# Design review: a helical minibinder against barstar

The starting design is a 67-residue minibinder that lays two helices against barstar (barnase inhibitor) from Micromonospora.

Target sequence: MTGQRQPGWLRVTDEARPPGHPTSSVTVAGAAARTRPALFDTLTDALDLPGHFGRNWDALADVLADRLDVGPVTLEVTDAGLLLADEPPGQLGTLLDVVGGVSAGAREPVRLVLRDTPQRLPALRLRLSAVLGGCGVAAPPGGVAH

Starting binder sequence: SEELEEQIRVVRAHIEEAREKLARHRREGDSPDAREWIEYLEIALPYLESLLRRLEEELERERRRQQ

Folding the sequences together gives this model.
């Protein structure tokens, strides 16, 4: 594996969650988000999304951008090694592209925190290296949403 | 150590899952999803196998130090 730099909005950690975390933090269990449909179900609950949420990547980008108009957003994923683990690897790459794209366009910070045990992090870091190394910087080009 | 033994168990489980996925996607033929899995798993599996070897060597070194 070639080395690569982590985006500033991405944190991968085995540290326990500190007490008194910010109220803007949203938590998703990776074990409940092994597939794309399950991820959108879990996000609907965690973000209190309306029933008309489109359940696609563009809709997620819109929801995150809307929340960032109000304030900073932290998405925390527990058991992160399981996040989209039953999808082809490009789906994790697409999630990272979405977060990177809203990060680039927002005035408020967005953070994606991928949390798992020390034993599981090496495999997660391998997955991340594969999807980040394959697409370079995770910022959308202009007009990509066409 | 207990942590090292747990890590070896976790990595072995990942390797077995990766081997089964690779074999399955190779049998399923030439779909874009199968190609994507194969491309990733062909890189990931040697990496995981190398990691397992290093962990097993560290466990063996640890056991020799305790004897």
């Amino acid at each position: 594996m070639t080395g690569q730099r982590q985006p500033g909005w991405l944190r991968v950690t085995d540290e326990a969650r500190p007490p008194g975390h910010p109220t803007s933090s949203v938590t998703v269990a990776g074990a409940a988000a092994r597939t794309r449909p399950a991820l959108f179900d879990t996000l609907t609950d965690a973000l209190d999304l309306p029933g008309h949420f489109g359940r696609n990547w563009d809709a997620l980008a819109d929801v995150l951008a809307d929340r960032l108009d109000v304030g900073p957003v932290t998405l925390e994923v527990t058991d992160a090694g399981l996040l989209l683990a039953d999808e082809p690897p490009g789906q994790l790459g697409t999630l990272l592209d979405v977060v990177g794209g809203v990060s680039a366009g927002a005035r408020e910070p967005v953070r994606l925190v991928l949390r798992d045990t020390p034993q599981r992090l090496p495999a997660l870091r391998l997955r991340l290296s594969a999807v980040l190394g394959g697409c370079g910087v995770a910022a959308p080009p202009g007009g990509v949403a066409h | 150590s207990e942590e090292l033994e747990e890590q070896i168990r976790v990595v072995r489980a990942h390797i077995e899952e990766a081997r089964e996925k690779l074999a399955r996607h190779r049998r399923e033929g030439d779909s874009p999803d199968a190609r994507e899995w194969i491309e990733y798993l062909e890189i990931a599996l040697p990496y995981l196998e190398s990691l397992l070897r290093r962990l097993e060597e560290e466990l063996e070194r640890e056991r020799r130090r305790q004897q």

On the binder's first helix, E6, Q7 and V10 gather around target Q119, H14 rests against target A123, and K21 forms a hydrogen bond with the backbone of target A85. On the second helix, D33, E36 and W37 cover the target's E87–P88–P89 stretch, where a loop runs into a helix, and E36 also hydrogen-bonds to the backbone of target G90. Farther along, binder Y40 spans target P89, R127 and A130, while binder Y47 and L48 both lean on target L126.

All structures here are generated by a model, and the effects on binding are predicted from those interfaces rather than measured. Each step modifies the incumbent, the best design so far, and is compared with it.

## 1. L48F

L48F is a predicted gain and gives a new incumbent. The original leucine, on the binder's second helix, contacts target L126. Phenylalanine keeps that contact and also reaches target A123, about a turn away on the same helix. These target residues form a small nonpolar patch, and the broader aromatic ring probably covers it more fully than leucine can.

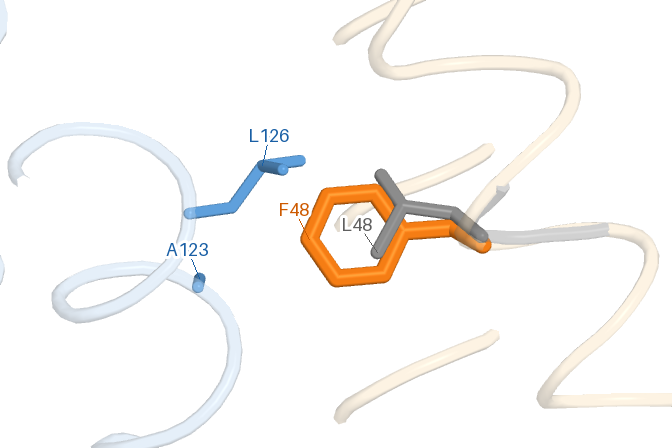
L48F beside target A123 and L126, with the old side chain in gray, the new one in orange and target residues in blue. These views use one predicted model apiece and draw its polar contacts as dashes; some don't hold up in repeat predictions, and the text doesn't count them.

## 2. E36W

E36W scores far below the incumbent and is dropped. The glutamate, early in the binder's second helix, lies against target P88 and P89 and hydrogen-bonds to the backbone of G90. With tryptophan, the binder has no reliable placement, so there are no new contacts to interpret. An indole cannot accept a hydrogen bond as a carboxylate does, and its bulk may also be hard to accommodate beside the rigid prolines.

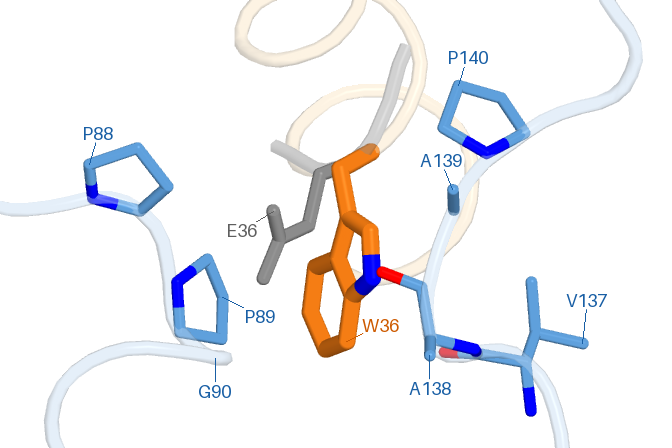
E36W overlaid on the earlier pose, near target P88, P89, G90 and V137 through P140.

## 3. E36A

Computed binding goes down with E36A, and the glutamate stays. Alanine only grazes target P89, giving up both the contact with P88 and the hydrogen bond to G90. A methyl group is unlikely to crowd anything, so the loss suggests that glutamate makes a real contribution of its own. The penalty is milder than with tryptophan, which may add a poor fit to the missing bond.

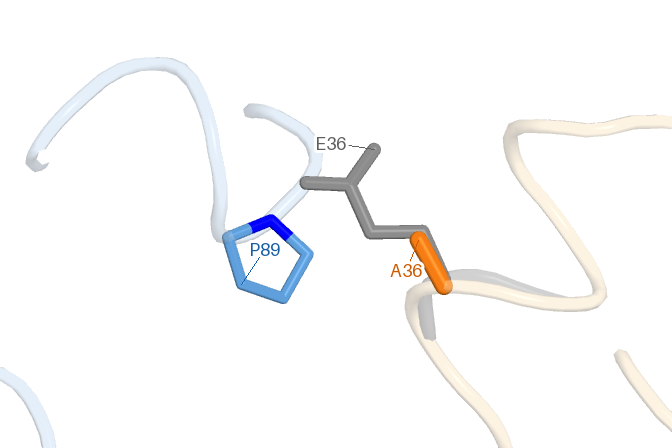
E36A next to target P89.

## 4. E36V

E36V is expected to reduce affinity sharply and is not kept. The modelled complex becomes uncertain, leaving no dependable counterpart to glutamate's contacts with target P88, P89 and G90. Valine is much smaller than tryptophan, so sheer size cannot be the whole problem. Its side chain cannot hydrogen-bond, and it branches close to the backbone, which may suit this helical position less well than alanine does.

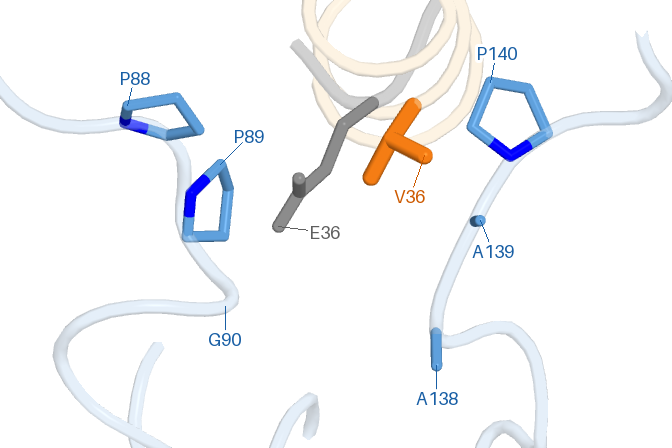
E36V overlaid on the earlier pose, near target P88, P89, G90 and A138 through P140.

## 5. E3Q

E3Q is predicted to be harmless but brings no advantage, so the incumbent stands. Near the start of the binder's first helix, glutamate and glutamine alike only brush target Q119. The charge probably matters little this far out on the rim. Elsewhere, binder F48 picks up a contact with target P122, without an evident benefit.

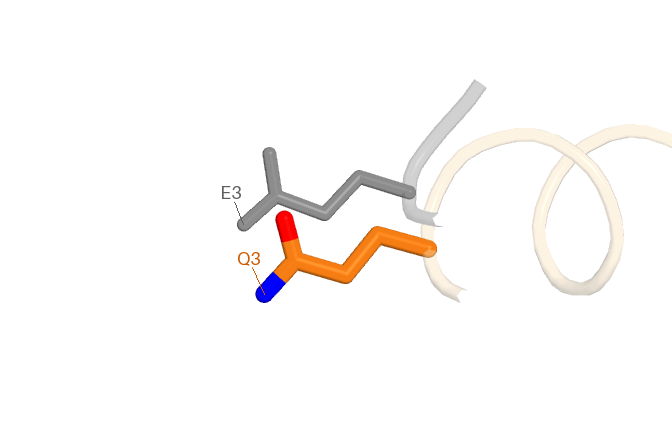
E3Q, with no target residue close enough to be drawn.

## 6. E36I/Y40T

The pair E36I/Y40T is a large predicted loss, and neither substitution is carried forward. The binder settles into a different pose. Isoleucine makes no consistent contact with the target, whereas glutamate engages P88, P89 and G90. Threonine meets target A123 in place of tyrosine's reach across P89, R127 and A130.

Removing the hydrogen bond and the broad ring together plausibly loosens the second helix from its site. The share due to Y40T is unknown, particularly since replacing E36 alone can be enough for a large predicted loss.

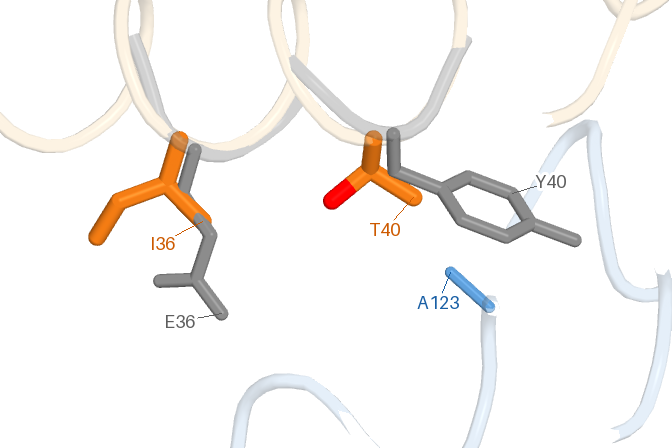
E36I/Y40T, shown with target A123.

## 7. E39M

E39M leaves computed binding about where it was and is not adopted. Position 39 is on the binder's second helix, next to Y40, yet neither glutamate nor methionine holds a lasting contact with the target. The added nonpolar surface apparently finds nothing to settle against. Binder F48 again gains a contact with target P122, to no clear effect.

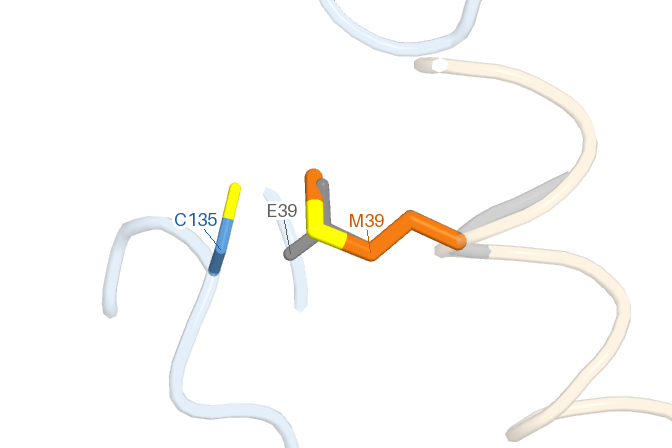
E39M, shown with target C135.

## 8. E39L

E39L scores about level with the incumbent, which remains in place. Like the glutamate it replaces, leucine has no stable partner on the target, and the contact between binder F48 and target P122 appears once more. Similar results for a charged side chain and two hydrophobic ones suggest that position 39 lies outside the working interface.

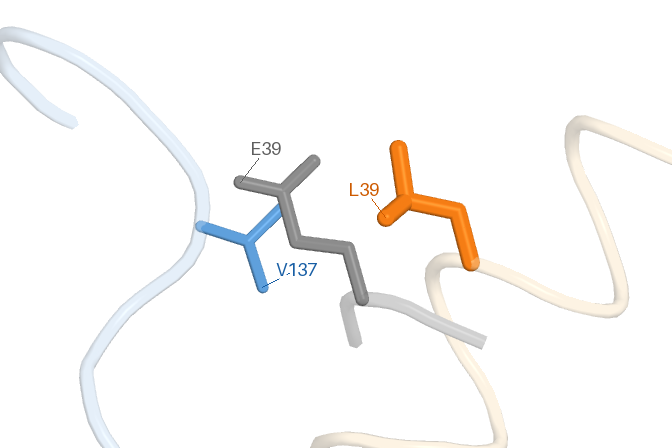
E39L, shown with target V137.

## 9. Q7S

Q7S is expected to enhance affinity, and it joins L48F in the incumbent. Glutamine on the binder's first helix sits against target Q119, while the shorter serine hardly reaches it. Reduced contact does not itself explain the improvement. One possibility is that a small side chain leaves target Q119 more room beside binder E6 and V10, and avoids the cost of immobilizing a long, flexible one.

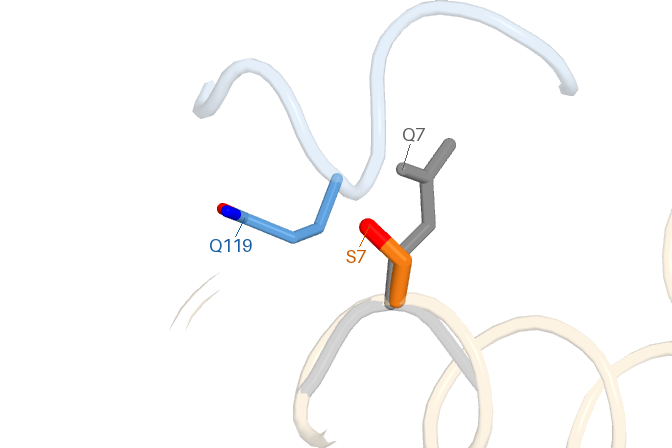
Q7S next to target Q119.

## 10. W37V

W37V is predicted to be very harmful, so the tryptophan is retained. In the incumbent, this second-helix residue lies across target E87, P88 and P89. With valine, the binder can no longer be placed with any certainty. Aromatic faces pair well with proline rings, and valine is probably too small to supply a comparable surface. Its weaker preference for helices may add to the cost.

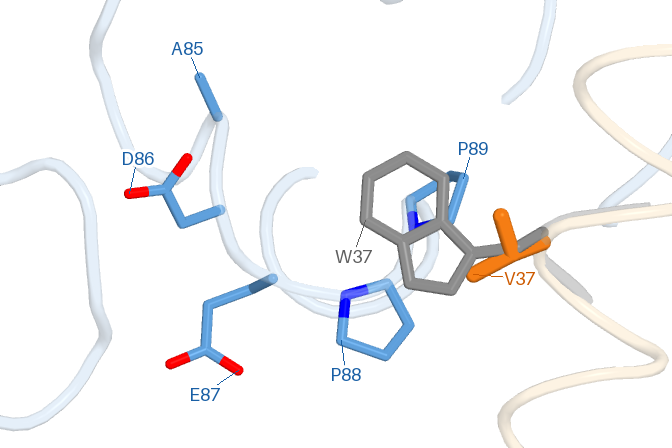
W37V overlaid on the earlier pose, beside target A85, D86, E87, P88 and P89.

## 11. E36L/L51A

Computed binding falls steeply with E36L/L51A, and both substitutions are discarded. Beforehand, binder E36 engages target P88, P89 and G90, while L51, farther along the second helix, only skims target P122. The variant yields no trustworthy arrangement of the two chains. Earlier steps make the missing glutamate the likelier cause, but L51A is not tested separately and could also contribute.

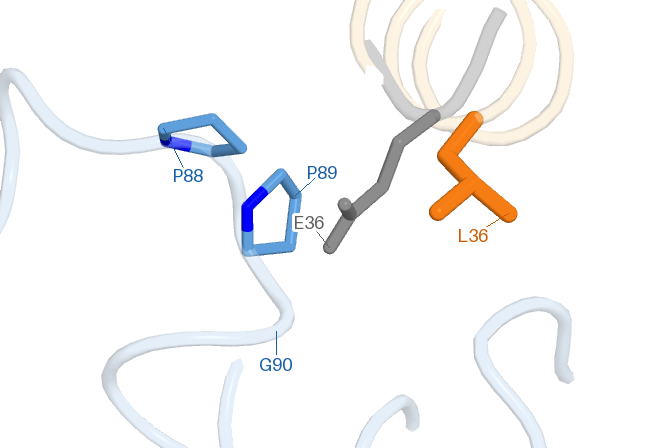
E36L overlaid on the earlier pose, beside target P88, P89 and G90.

## 12. H14N/Y47F

H14N/Y47F scores above the incumbent, and both substitutions are carried forward with Q7S and L48F. On the binder's first helix, asparagine makes only glancing contact with target A123, where histidine sits more firmly. On the second, phenylalanine preserves tyrosine's contact with target L126. The neighboring binder F48 loses its own contact with L126 but keeps A123.

These contacts do not account for the predicted gain. A ring without a hydroxyl may better suit the nonpolar surface around target L126, or a smaller residue at binder position 14 may ease the fit. Because the substitutions arrive together, neither can take the credit.

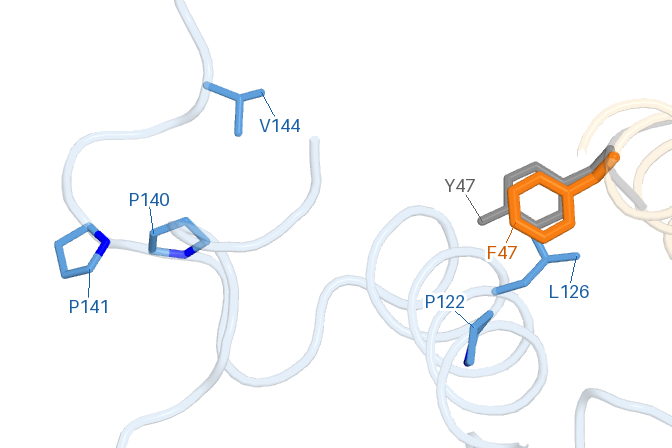
Y47F among target P122, L126, P140, P141 and V144.

## 13. E36M

E36M brings a large predicted loss and is rejected. Glutamate's hold on target P88, P89 and G90 gives way to a complex too uncertain to interpret. Methionine is an informative comparison because it is unbranched, flexible and similar in length to glutamate. The result suggests that reach and shape are insufficient, and that the site favors the carboxylate. Backbone NH groups at the start of a helix, where target G90 lies, often lack partners and welcome such an acceptor.

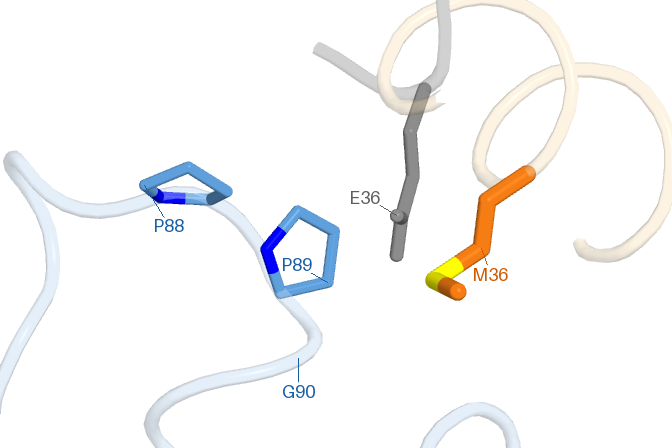
E36M, shown with target P88, P89 and G90.

## 14. V11T

V11T is predicted to be neutral, and the incumbent keeps its valine. Neither residue at this position on the binder's first helix stays in contact with the target. Threonine has nearly the shape of valine, with a hydroxyl in place of a methyl group, so it probably leaves the neighboring interface residues undisturbed.

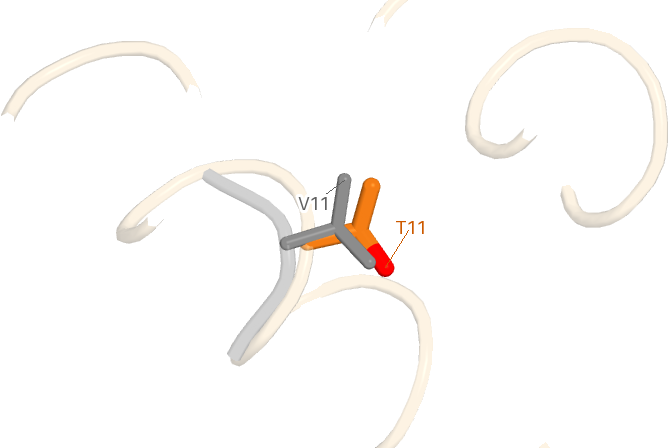
V11T, with no target residue near enough to appear.

## 15. F48M

F48M is expected to reduce affinity, so phenylalanine stays. In the incumbent the ring rests against target A123. Methionine loses that contact and only brushes target L126. Phenylalanine has now scored above both leucine and methionine, which suggests that a broad, rigid ring offers something here that hydrophobicity alone does not.

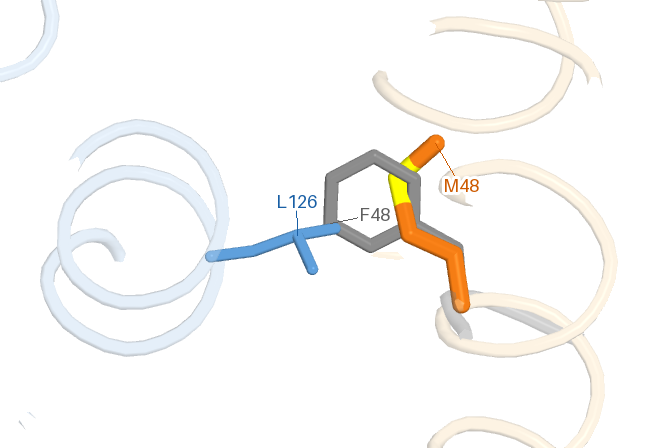
F48M next to target L126.

## 16. A44V

A44V scores far below the incumbent and is set aside. Alanine, on the binder's second helix between Y40 and F48, makes only light contact with target L126, whereas valine sits firmly against it. Closer contact thus accompanies a much poorer prediction. The extra methyl groups may crowd a tight space and hinder the surrounding aromatic residues, or the branching may disfavor the helix, but the contacts establish neither.

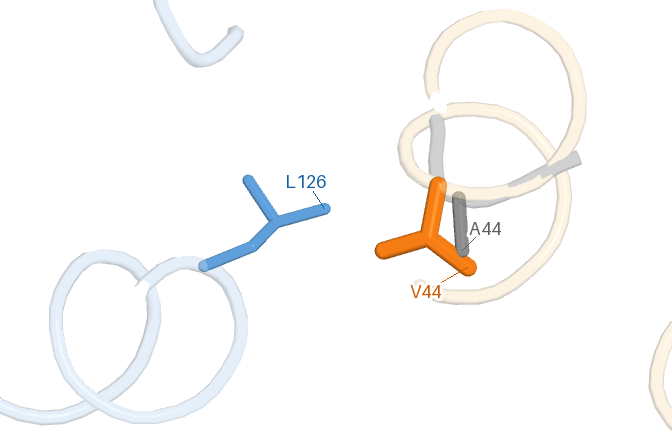
A44V next to target L126.

## The resulting design

The best design is the incumbent from step 12, carrying Q7S/H14N/Y47F/L48F. It scores far above the starting design, and its interface is predicted with confidence.

Final binder sequence: SEELEESIRVVRANIEEAREKLARHRREGDSPDAREWIEYLEIALPFFESLLRRLEEELERERRRQQ

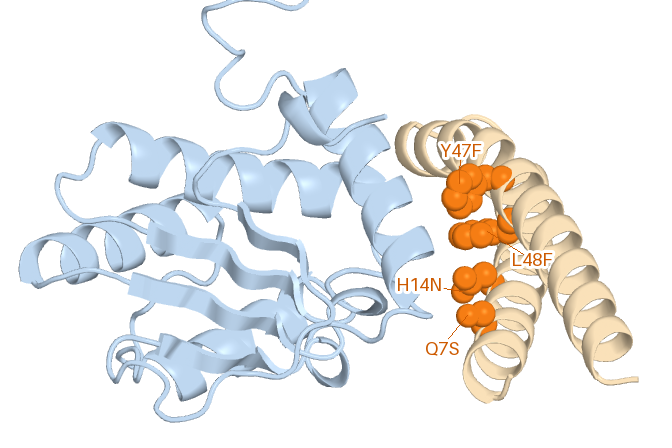
The whole final complex, with the target in pale blue, the binder in pale orange and the side chains that differ from the start as orange spheres.

## What this target wants from a binder

The predictions most strongly favor keeping binder E36 and W37 against the target's E87–G90 stretch. Glutamate supplies a backbone hydrogen bond that none of the tested nonpolar replacements can make, although other polar residues remain untested. Tryptophan supplies a wide aromatic face for the prolines. Binder D33 against target P88, and K21 bonded to the backbone of target A85, complete this region, but neither is varied.

Along the target helix bearing A123 and L126, the predictions favor aromatic side chains around a small one. Binder F48 covers target A123, F47 meets L126, and Y40 spans P89, L126, R127 and A130, with alanine preferred over valine at binder position 44. The evidence for F48 is direct, while positions 40 and 47 change only in pairs.

On the first helix, binder E6 and V10 hold target Q119, with V10 also reaching R120. Serine is favored over glutamine at position 7, and asparagine at 14 is supported only together with F47. The substitutions tried at binder positions 3, 11 and 39 make little predicted difference. The changes to avoid, on these predictions, are a nonpolar residue at 36, loss of the ring at 37 or 48, and added branched bulk at 44.